# Minibinder design against an inositol monophosphatase family protein

The target is an inositol monophosphatase family protein from Synechococcus sp. UW140.

Target sequence: GGIGLCAYFNGVQLKVSDCDQLANALLVTGFAYDRFEVQNNNYTEFCYFSHRCHGVRRGGAASLDLAFVAAGRLDGYWERGLQPWDLAAGAALILAAGGIVCDYNNSPLNLNNGRVLACSPALLQPLVEGLKSCEPMPGEIYGASFPPIAS

Starting minibinder: MSEEEEREEIIDQIVEDVTKDVKEIAKSSPGAYSDEEEEWIVERSEEEMREALREIFRIILEELQ

The predicted pose of the binder on its target:
């Protein structure tokens, strides 16, 4: 029954990692489709953390990235431009796994602004400090649209 | 019951257990969603969680082989 499968997965229970040093953290983020049109586009955040942690992955789907953090396979996640259901789903998984979810400044999660920070508890402070320190890209940004990938 | 059916039951239980958190998150957000919007957010969130959990379990099982 279900008990047998739970025992089988005990080494991979949904529990956030215990990473407590930004330098050792594996982080994941993604980029909204409007990134060519806005100055607050996650590029400065990506650069900031890429220089200061073990690695930053660029994921494909928010809910899956958050599930990897909930499973302890990645240590933290941040993104803007998410839909309410992606935010809510990911947040629920992280909370169930003993992790932290909030807005970039550690304020309570707000489904309407599309931003989330999710992480192991010990990484909260350095991630919030890092996100607060990043400025939007300077100046006017000329955006290039990318053509759709043909099926 | 097959192993795949057992995994789906585990996923169903996880989703059921955490849906309370999804509802609380939706209710607490500024700008207040209507009851219909909340239900839609919850339903879509459950679909997203199931897809993510299926993929995580698939990957984990492949590693254990």

All structures and binding effects described here are computed predictions, and none is an experimental measurement.

## Around Trp85 and the Leu111 loop

The first candidate is V22F+R44M. Val22, in the binder's first helix, rests on the target's Ala88, and Arg44, in the second, lies against the target's Trp85. Computed binding goes down sharply, and the candidate has no reliable placement on the target. A phenyl ring may be too large for the space over Ala88, or methionine may be a poor substitute for arginine beside the indole, but the pair cannot be separated.

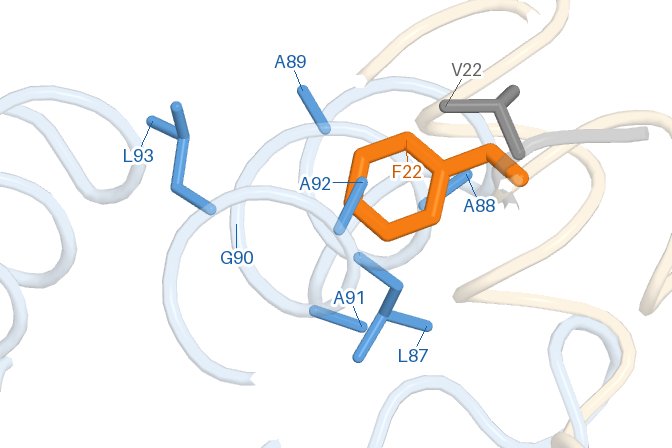
V22F laid onto the earlier design's pose near the target's Ala88 and Ala92, with the old side chain gray, the new one orange and target residues blue. Only one of the repeated predictions is pictured each time, with dashes for its possible hydrogen bonds; some don't hold up in repeat predictions, and the text doesn't count them.

S29Y changes the loop between the binder's helices, where Ser29 touches the target's Leu111 and hydrogen bonds to its backbone. The candidate comes out far behind in the prediction, with its position uncertain. A bulky, rigid ring probably cannot fit here while keeping that backbone bond.

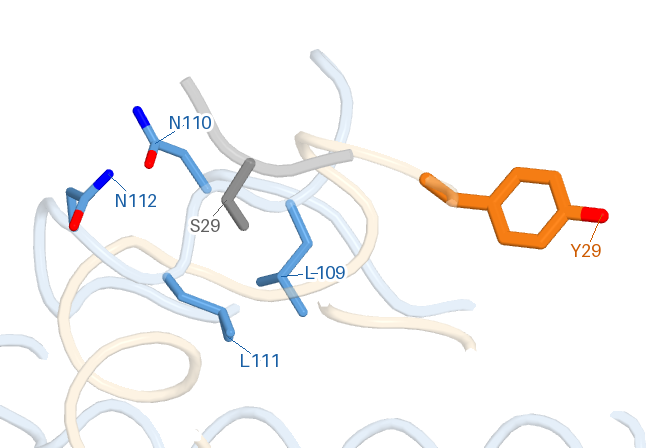
S29Y superimposed on the earlier pose, beside target residues Leu109 to Asn112.

In G31K+E48N, the binder's Gly31 starts out only grazing the target's Asn112, while Glu48 hydrogen bonds to the target's Ser63 and sits near the like-charged Asp86. The pair ranks worse. Lys31 lies against Asn112 with a backbone hydrogen bond, and Asn48 bonds to Asp86 instead of Ser63. Losing the Ser63 bond or the glycine's flexibility may outweigh relief of the charge repulsion.

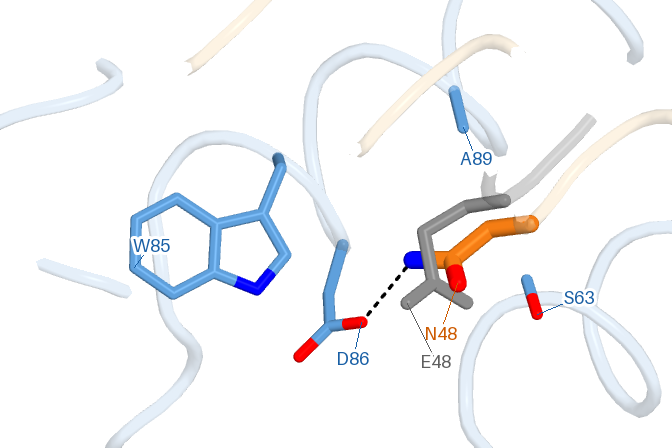
E48N with the target's Ser63, Trp85 and Asp86.

M49Q replaces a second-helix methionine that covers the target's Ala89 and Leu93. The predicted effect is strongly negative, and no dependable binding geometry emerges. Glutamine is similar in length, so polarity is the likely problem: its amide would give up water for a hydrocarbon surface with few hydrogen-bond partners.

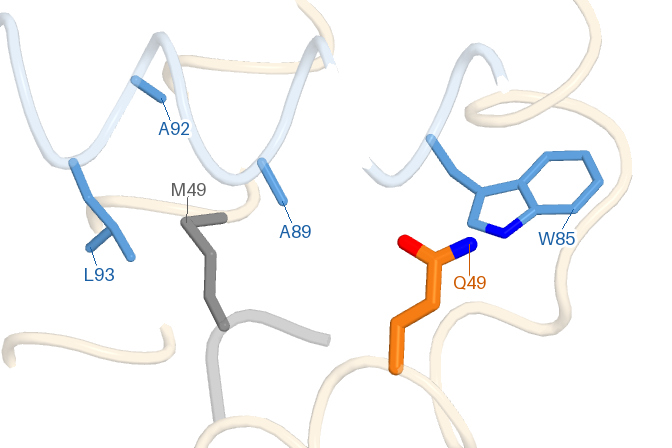
M49Q overlaid on the earlier pose, near the target's Ala89 and Leu93.

The binder's loop residue Pro30 touches the target's Asn110 and makes a backbone hydrogen bond to Asn112. With P30Y, the candidate ranks much worse and cannot be placed with confidence. Proline restricts the backbone and may hold the loop in shape, although the bulk of tyrosine could also be responsible.

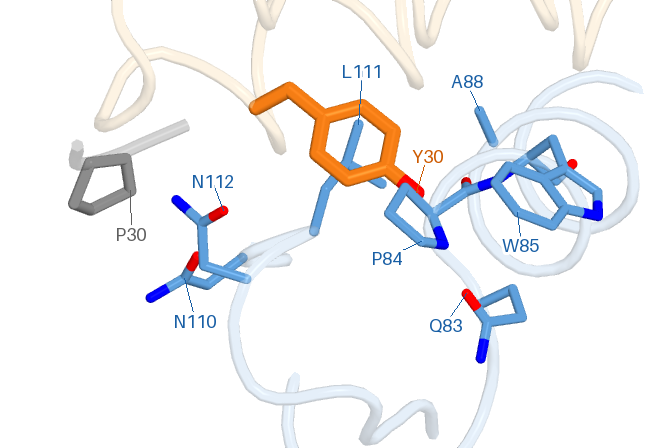
P30Y laid onto the earlier pose, with target residues including Asn110, Leu111 and Asn112.

I41V+E63A alters both ends of the second helix, where Ile41 meets the target's Pro84 and Glu63 forms a salt bridge with the target's Arg73. Computed binding falls steeply, leaving the arrangement of the complex unresolved. Valine offers less nonpolar surface and alanine cannot form the salt bridge, so either loss, or both, could explain it.

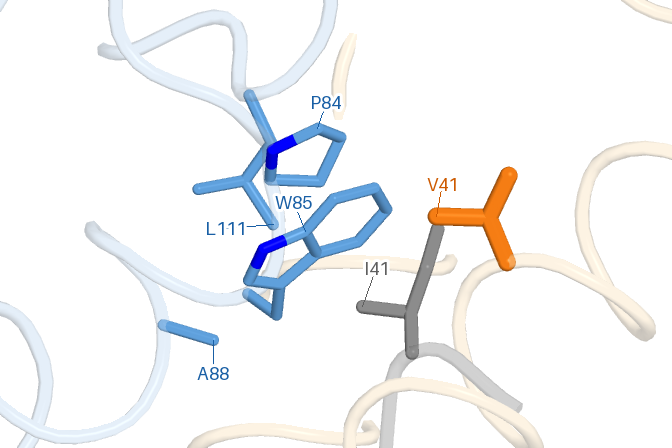
I41V near the target's Pro84 and Trp85.

I25T changes a first-helix isoleucine that sits against the target's Ala91 and Leu111. This candidate lands far behind in the prediction, without a trustworthy pose. Threonine keeps the branched shape but is shorter and carries a hydroxyl, which probably suits this nonpolar spot poorly.

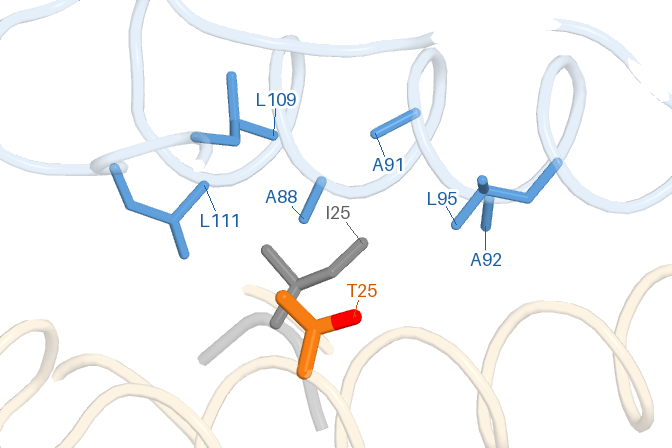
I25T superimposed on the earlier pose, among the target's Ala88, Ala91, Ala92 and Leu111.

## The Phe68 patch and Leu111

A26V+I56V combines a mutation in each binder helix. Ala26 only brushes the target's Leu111, while Ile56 contacts the target's Leu64, Ala67 and Phe68. Computed binding goes up, and this candidate becomes the working design.

Val26 now rests on Leu111, and Val56 keeps Ala67 and Phe68 while releasing Leu64. Elsewhere, the binder's Ile25 gains the target's Ala88 and Ala92, Glu48 gains Trp85, and Asp21 slips away from Ala92. Fuller coverage around Leu111 and a small adjustment in seating are plausible reasons, though neither mutation can take the credit alone.

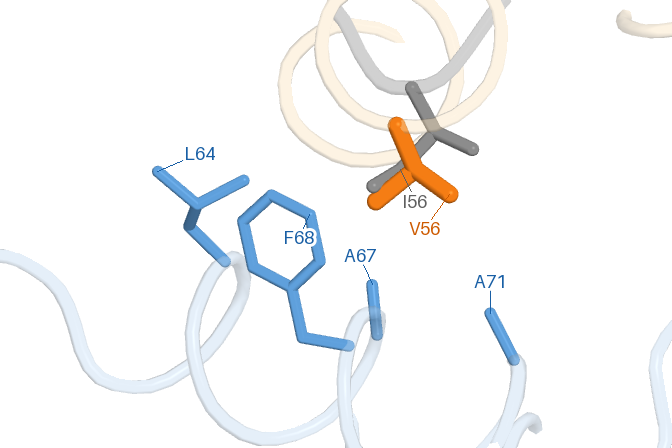
I56V with the target's Leu64, Ala67, Phe68 and Ala71.

V56R changes the new valine, which lies on the target's Ala67 and Phe68. It ranks far worse than the working design. Arg56 reaches the target's Phe68, Ala71 and Arg73, and the binder's Phe57 loses the target's Leu14. Placing a positive charge beside Arg73, in a site that accepts isoleucine or valine, is the likely cost.

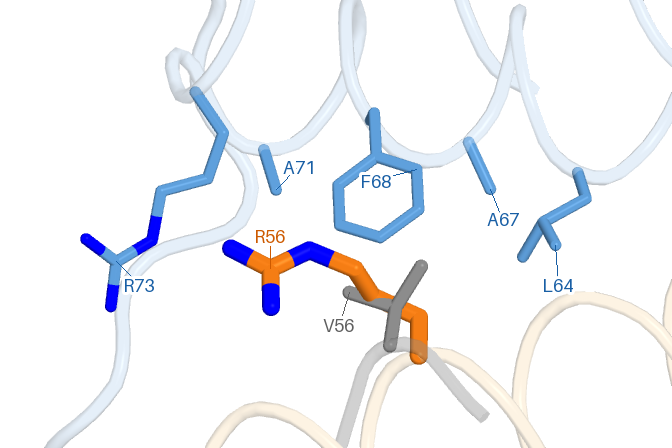
V56R among the target's Ala67, Phe68, Ala71 and Arg73.

One turn along the binder's helix, Ile59 also touches the target's Phe68. I59A leaves computed binding essentially unchanged, so the working design stays. Ala59 still reaches the ring, which suggests that the rest of the isoleucine adds little.

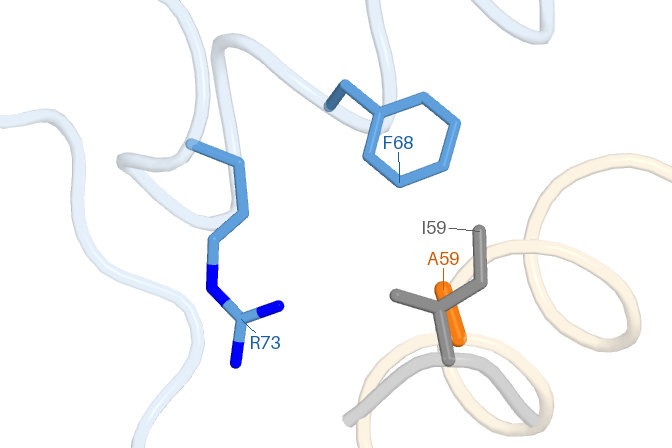
I59A beside the target's Phe68 and Arg73.

## Phe9, Trp85 and the surfaces between them

R7D+W40R replaces two binder residues that meet aromatic rings: Arg7 lies against the target's Phe9 and Trp40 against its Trp85. The candidate comes out level in the prediction and is not adopted. Neither new side chain keeps a stable target contact, and the binder's Glu48 also loses Trp85. These contacts appear dispensable, although opposing effects of the two mutations could cancel.

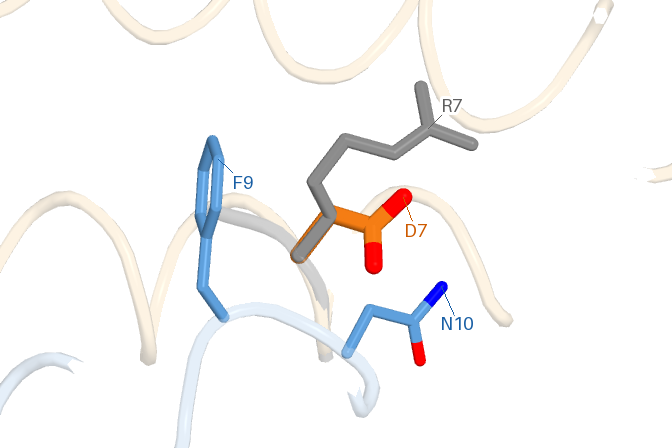
R7D near the target's Phe9 and Asn10.

V18L lengthens a first-helix side chain that touches the target's Ala92. The predicted effect is positive, and the mutation joins A26V+I56V in the working design. Leu18 keeps Ala92 and extends to the target's Leu93 and Ala96. It probably fills nonpolar space that valine leaves open, and leucine also suits a helix better.

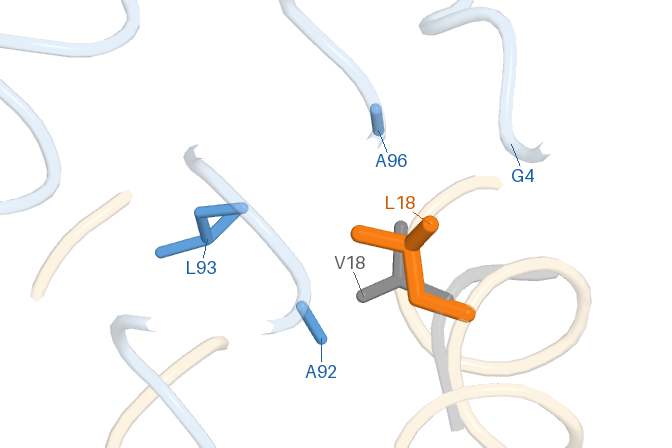
V18L with the target's Ala92, Leu93 and Ala96.

S29Q returns to the binder's loop serine, which touches the target's Leu111 and bonds to its backbone. It ranks about the same and is set aside. Gln29 keeps both interactions and adds a hydrogen bond to the backbone of the target's Leu109. However, the binder's Leu18 loses Ala96, Ile25 loses Ala88 and Val26 loses Leu111, which may offset the gain. A flexible polar side chain seems to fit where tyrosine's ring does not.

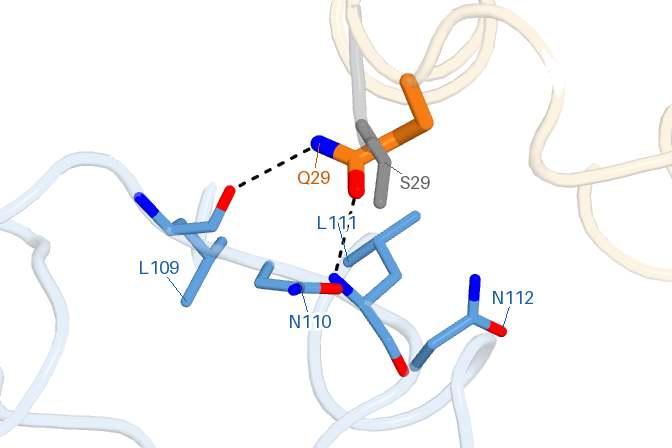
S29Q alongside target residues Leu109 to Asn112.

## The Ala92 helix and the Phe9 loop

L18Y+F57Y puts a tyrosine into each binder helix. Leu18 spans the target's Ala92, Leu93 and Ala96, and Phe57 contacts its Phe9 and Leu14. Computed binding drops a long way.

Tyr18 touches the target's Gly1 and Ala96 but neither Ala92 nor Leu93, and Tyr57 has no lasting contact. The binder's Arg7 loses Phe9 and Ile60 loses Val12, while Ser45 gains side-by-side contact with Trp85. A ring too large for position 18 could be displacing the binder, but this pair alone cannot establish that.

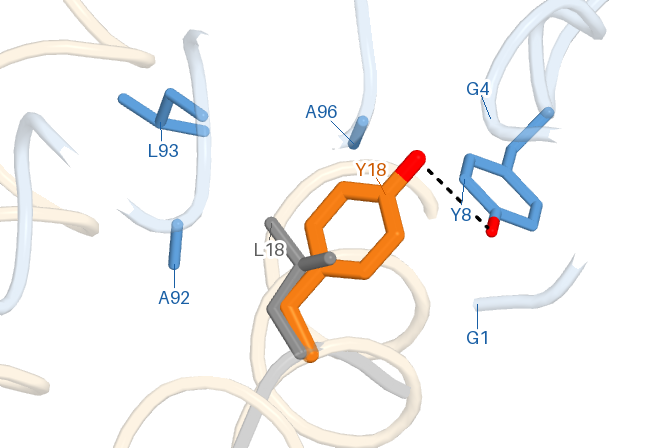
L18Y among the target's Gly1, Ala92, Leu93 and Ala96.

D21L replaces a first-helix aspartate that only skims the target's Ile3 and Ala92. The predicted effect is neutral, and the mutation is not kept. Leu21 settles on the target's Ala92 and Leu95, while the binder's Leu18 loses Ala96. The new leucine may simply trade one nonpolar contact for another.

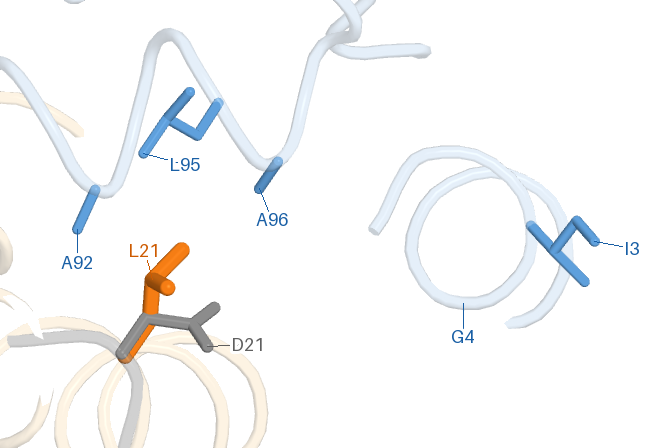
D21L near the target's Ile3, Ala92, Leu95 and Ala96.

Near the binder's C-terminus, Leu61 leans on the target's Phe9. With L61M, computed binding holds steady and the working design remains. Met61 makes only a glancing contact with the target's Asn10, and the binder's Phe57 loses Leu14. This edge of the interface seems to tolerate looser packing.

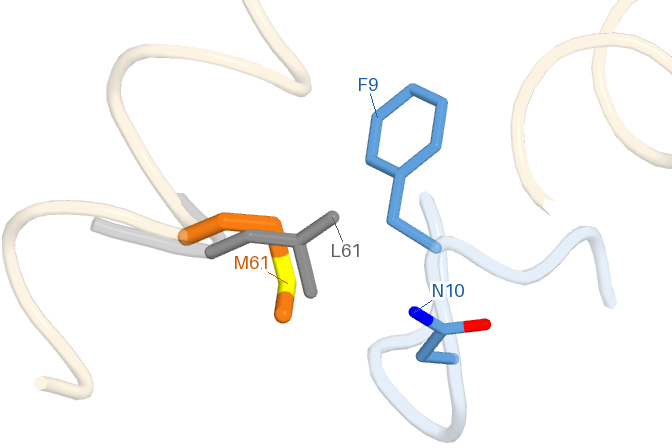
L61M beside the target's Phe9 and Asn10.

F57Y by itself adds a hydroxyl to the binder ring that contacts the target's Phe9 and Leu14. It comes out even in the prediction and is not carried forward. Tyr57 keeps only Phe9, which gains the binder's Ile14 and Leu53 as neighbours while losing Arg7 and Leu61. The binder's Ala52 also reaches the target's Leu64. Because F57Y is tolerated alone, the large drop with L18Y+F57Y points to Tyr18, either by itself or in combination.

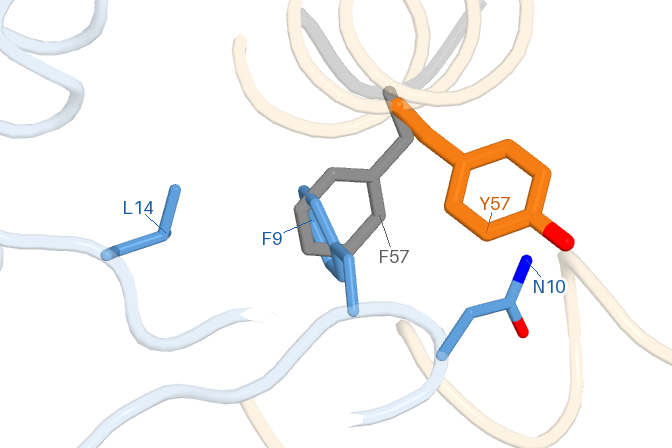
F57Y with the target's Phe9, Asn10 and Leu14.

D17R+D21L removes two first-helix acids. Asp17 has no stable target contact, and Asp21 lightly touches the target's Ile3 and Ala92. The ranking hardly moves, so neither mutation is adopted. Arg17 just brushes the target's Leu5 and Cys6, and Leu21 again meets Ala92 and Leu95. The binder's Tyr33 gains Pro84, and Leu18 again loses Ala96. Given the similar result for D21L alone, the arginine appears to add little.

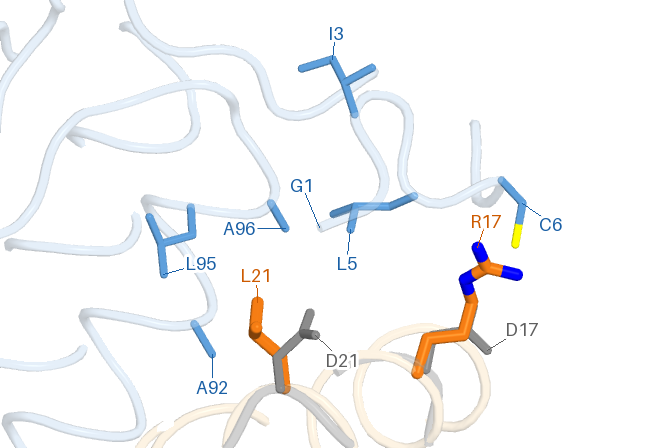
D17R and D21L near the target's Ile3, Leu5, Cys6, Ala92 and Leu95.

## What this target wants from a binder

The best design carries V18L+A26V+I56V. It ranks far better than the starting design in predicted binding, and its interface is modelled with confidence.

Final sequence: MSEEEEREEIIDQIVEDLTKDVKEIVKSSPGAYSDEEEEWIVERSEEEMREALREVFRIILEELQ

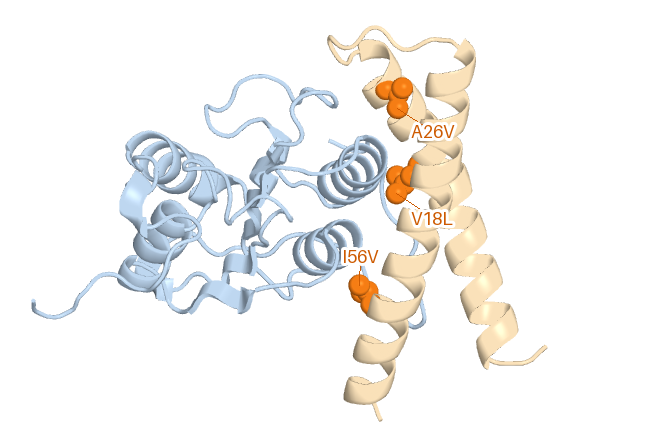
The whole final complex, with the target pale blue, the binder pale orange and the side chains that differ from the start as orange spheres.

The predictions favor aliphatic side chains over the target's alanine-rich surface from Ala88 to Ala96 and the adjoining Leu111. On the binder, that means leucine at 18, isoleucine at 25 and methionine at 49. Polar replacements at 25 and 49 are strongly disfavored, and tyrosine at 18 probably is too. Valines at 26 and 56 are favored as a pair. Position 56, facing the target's Ala67 and Phe68, should stay compact and nonpolar, with no positive charge directed toward Arg73.

Against the target's Leu109 to Asn112 loop, the predictions favor proline at binder position 30 and a side chain at 29 that can hydrogen bond to the target backbone, either serine or glutamine. Tyrosine should be avoided at both.

The binder's Val22, Gly31, Ile41, Arg44, Glu48 and Glu63 are worth keeping, though the evidence for each comes only from paired mutations. Binder positions 21, 57, 59 and 61, and apparently 7, 17 and 40, accept at least some substitutions with little predicted effect. Adding contacts at these margins brings no computed gain, and the predictions instead favor a close nonpolar fit at the centre with the loop's hydrogen bonds intact.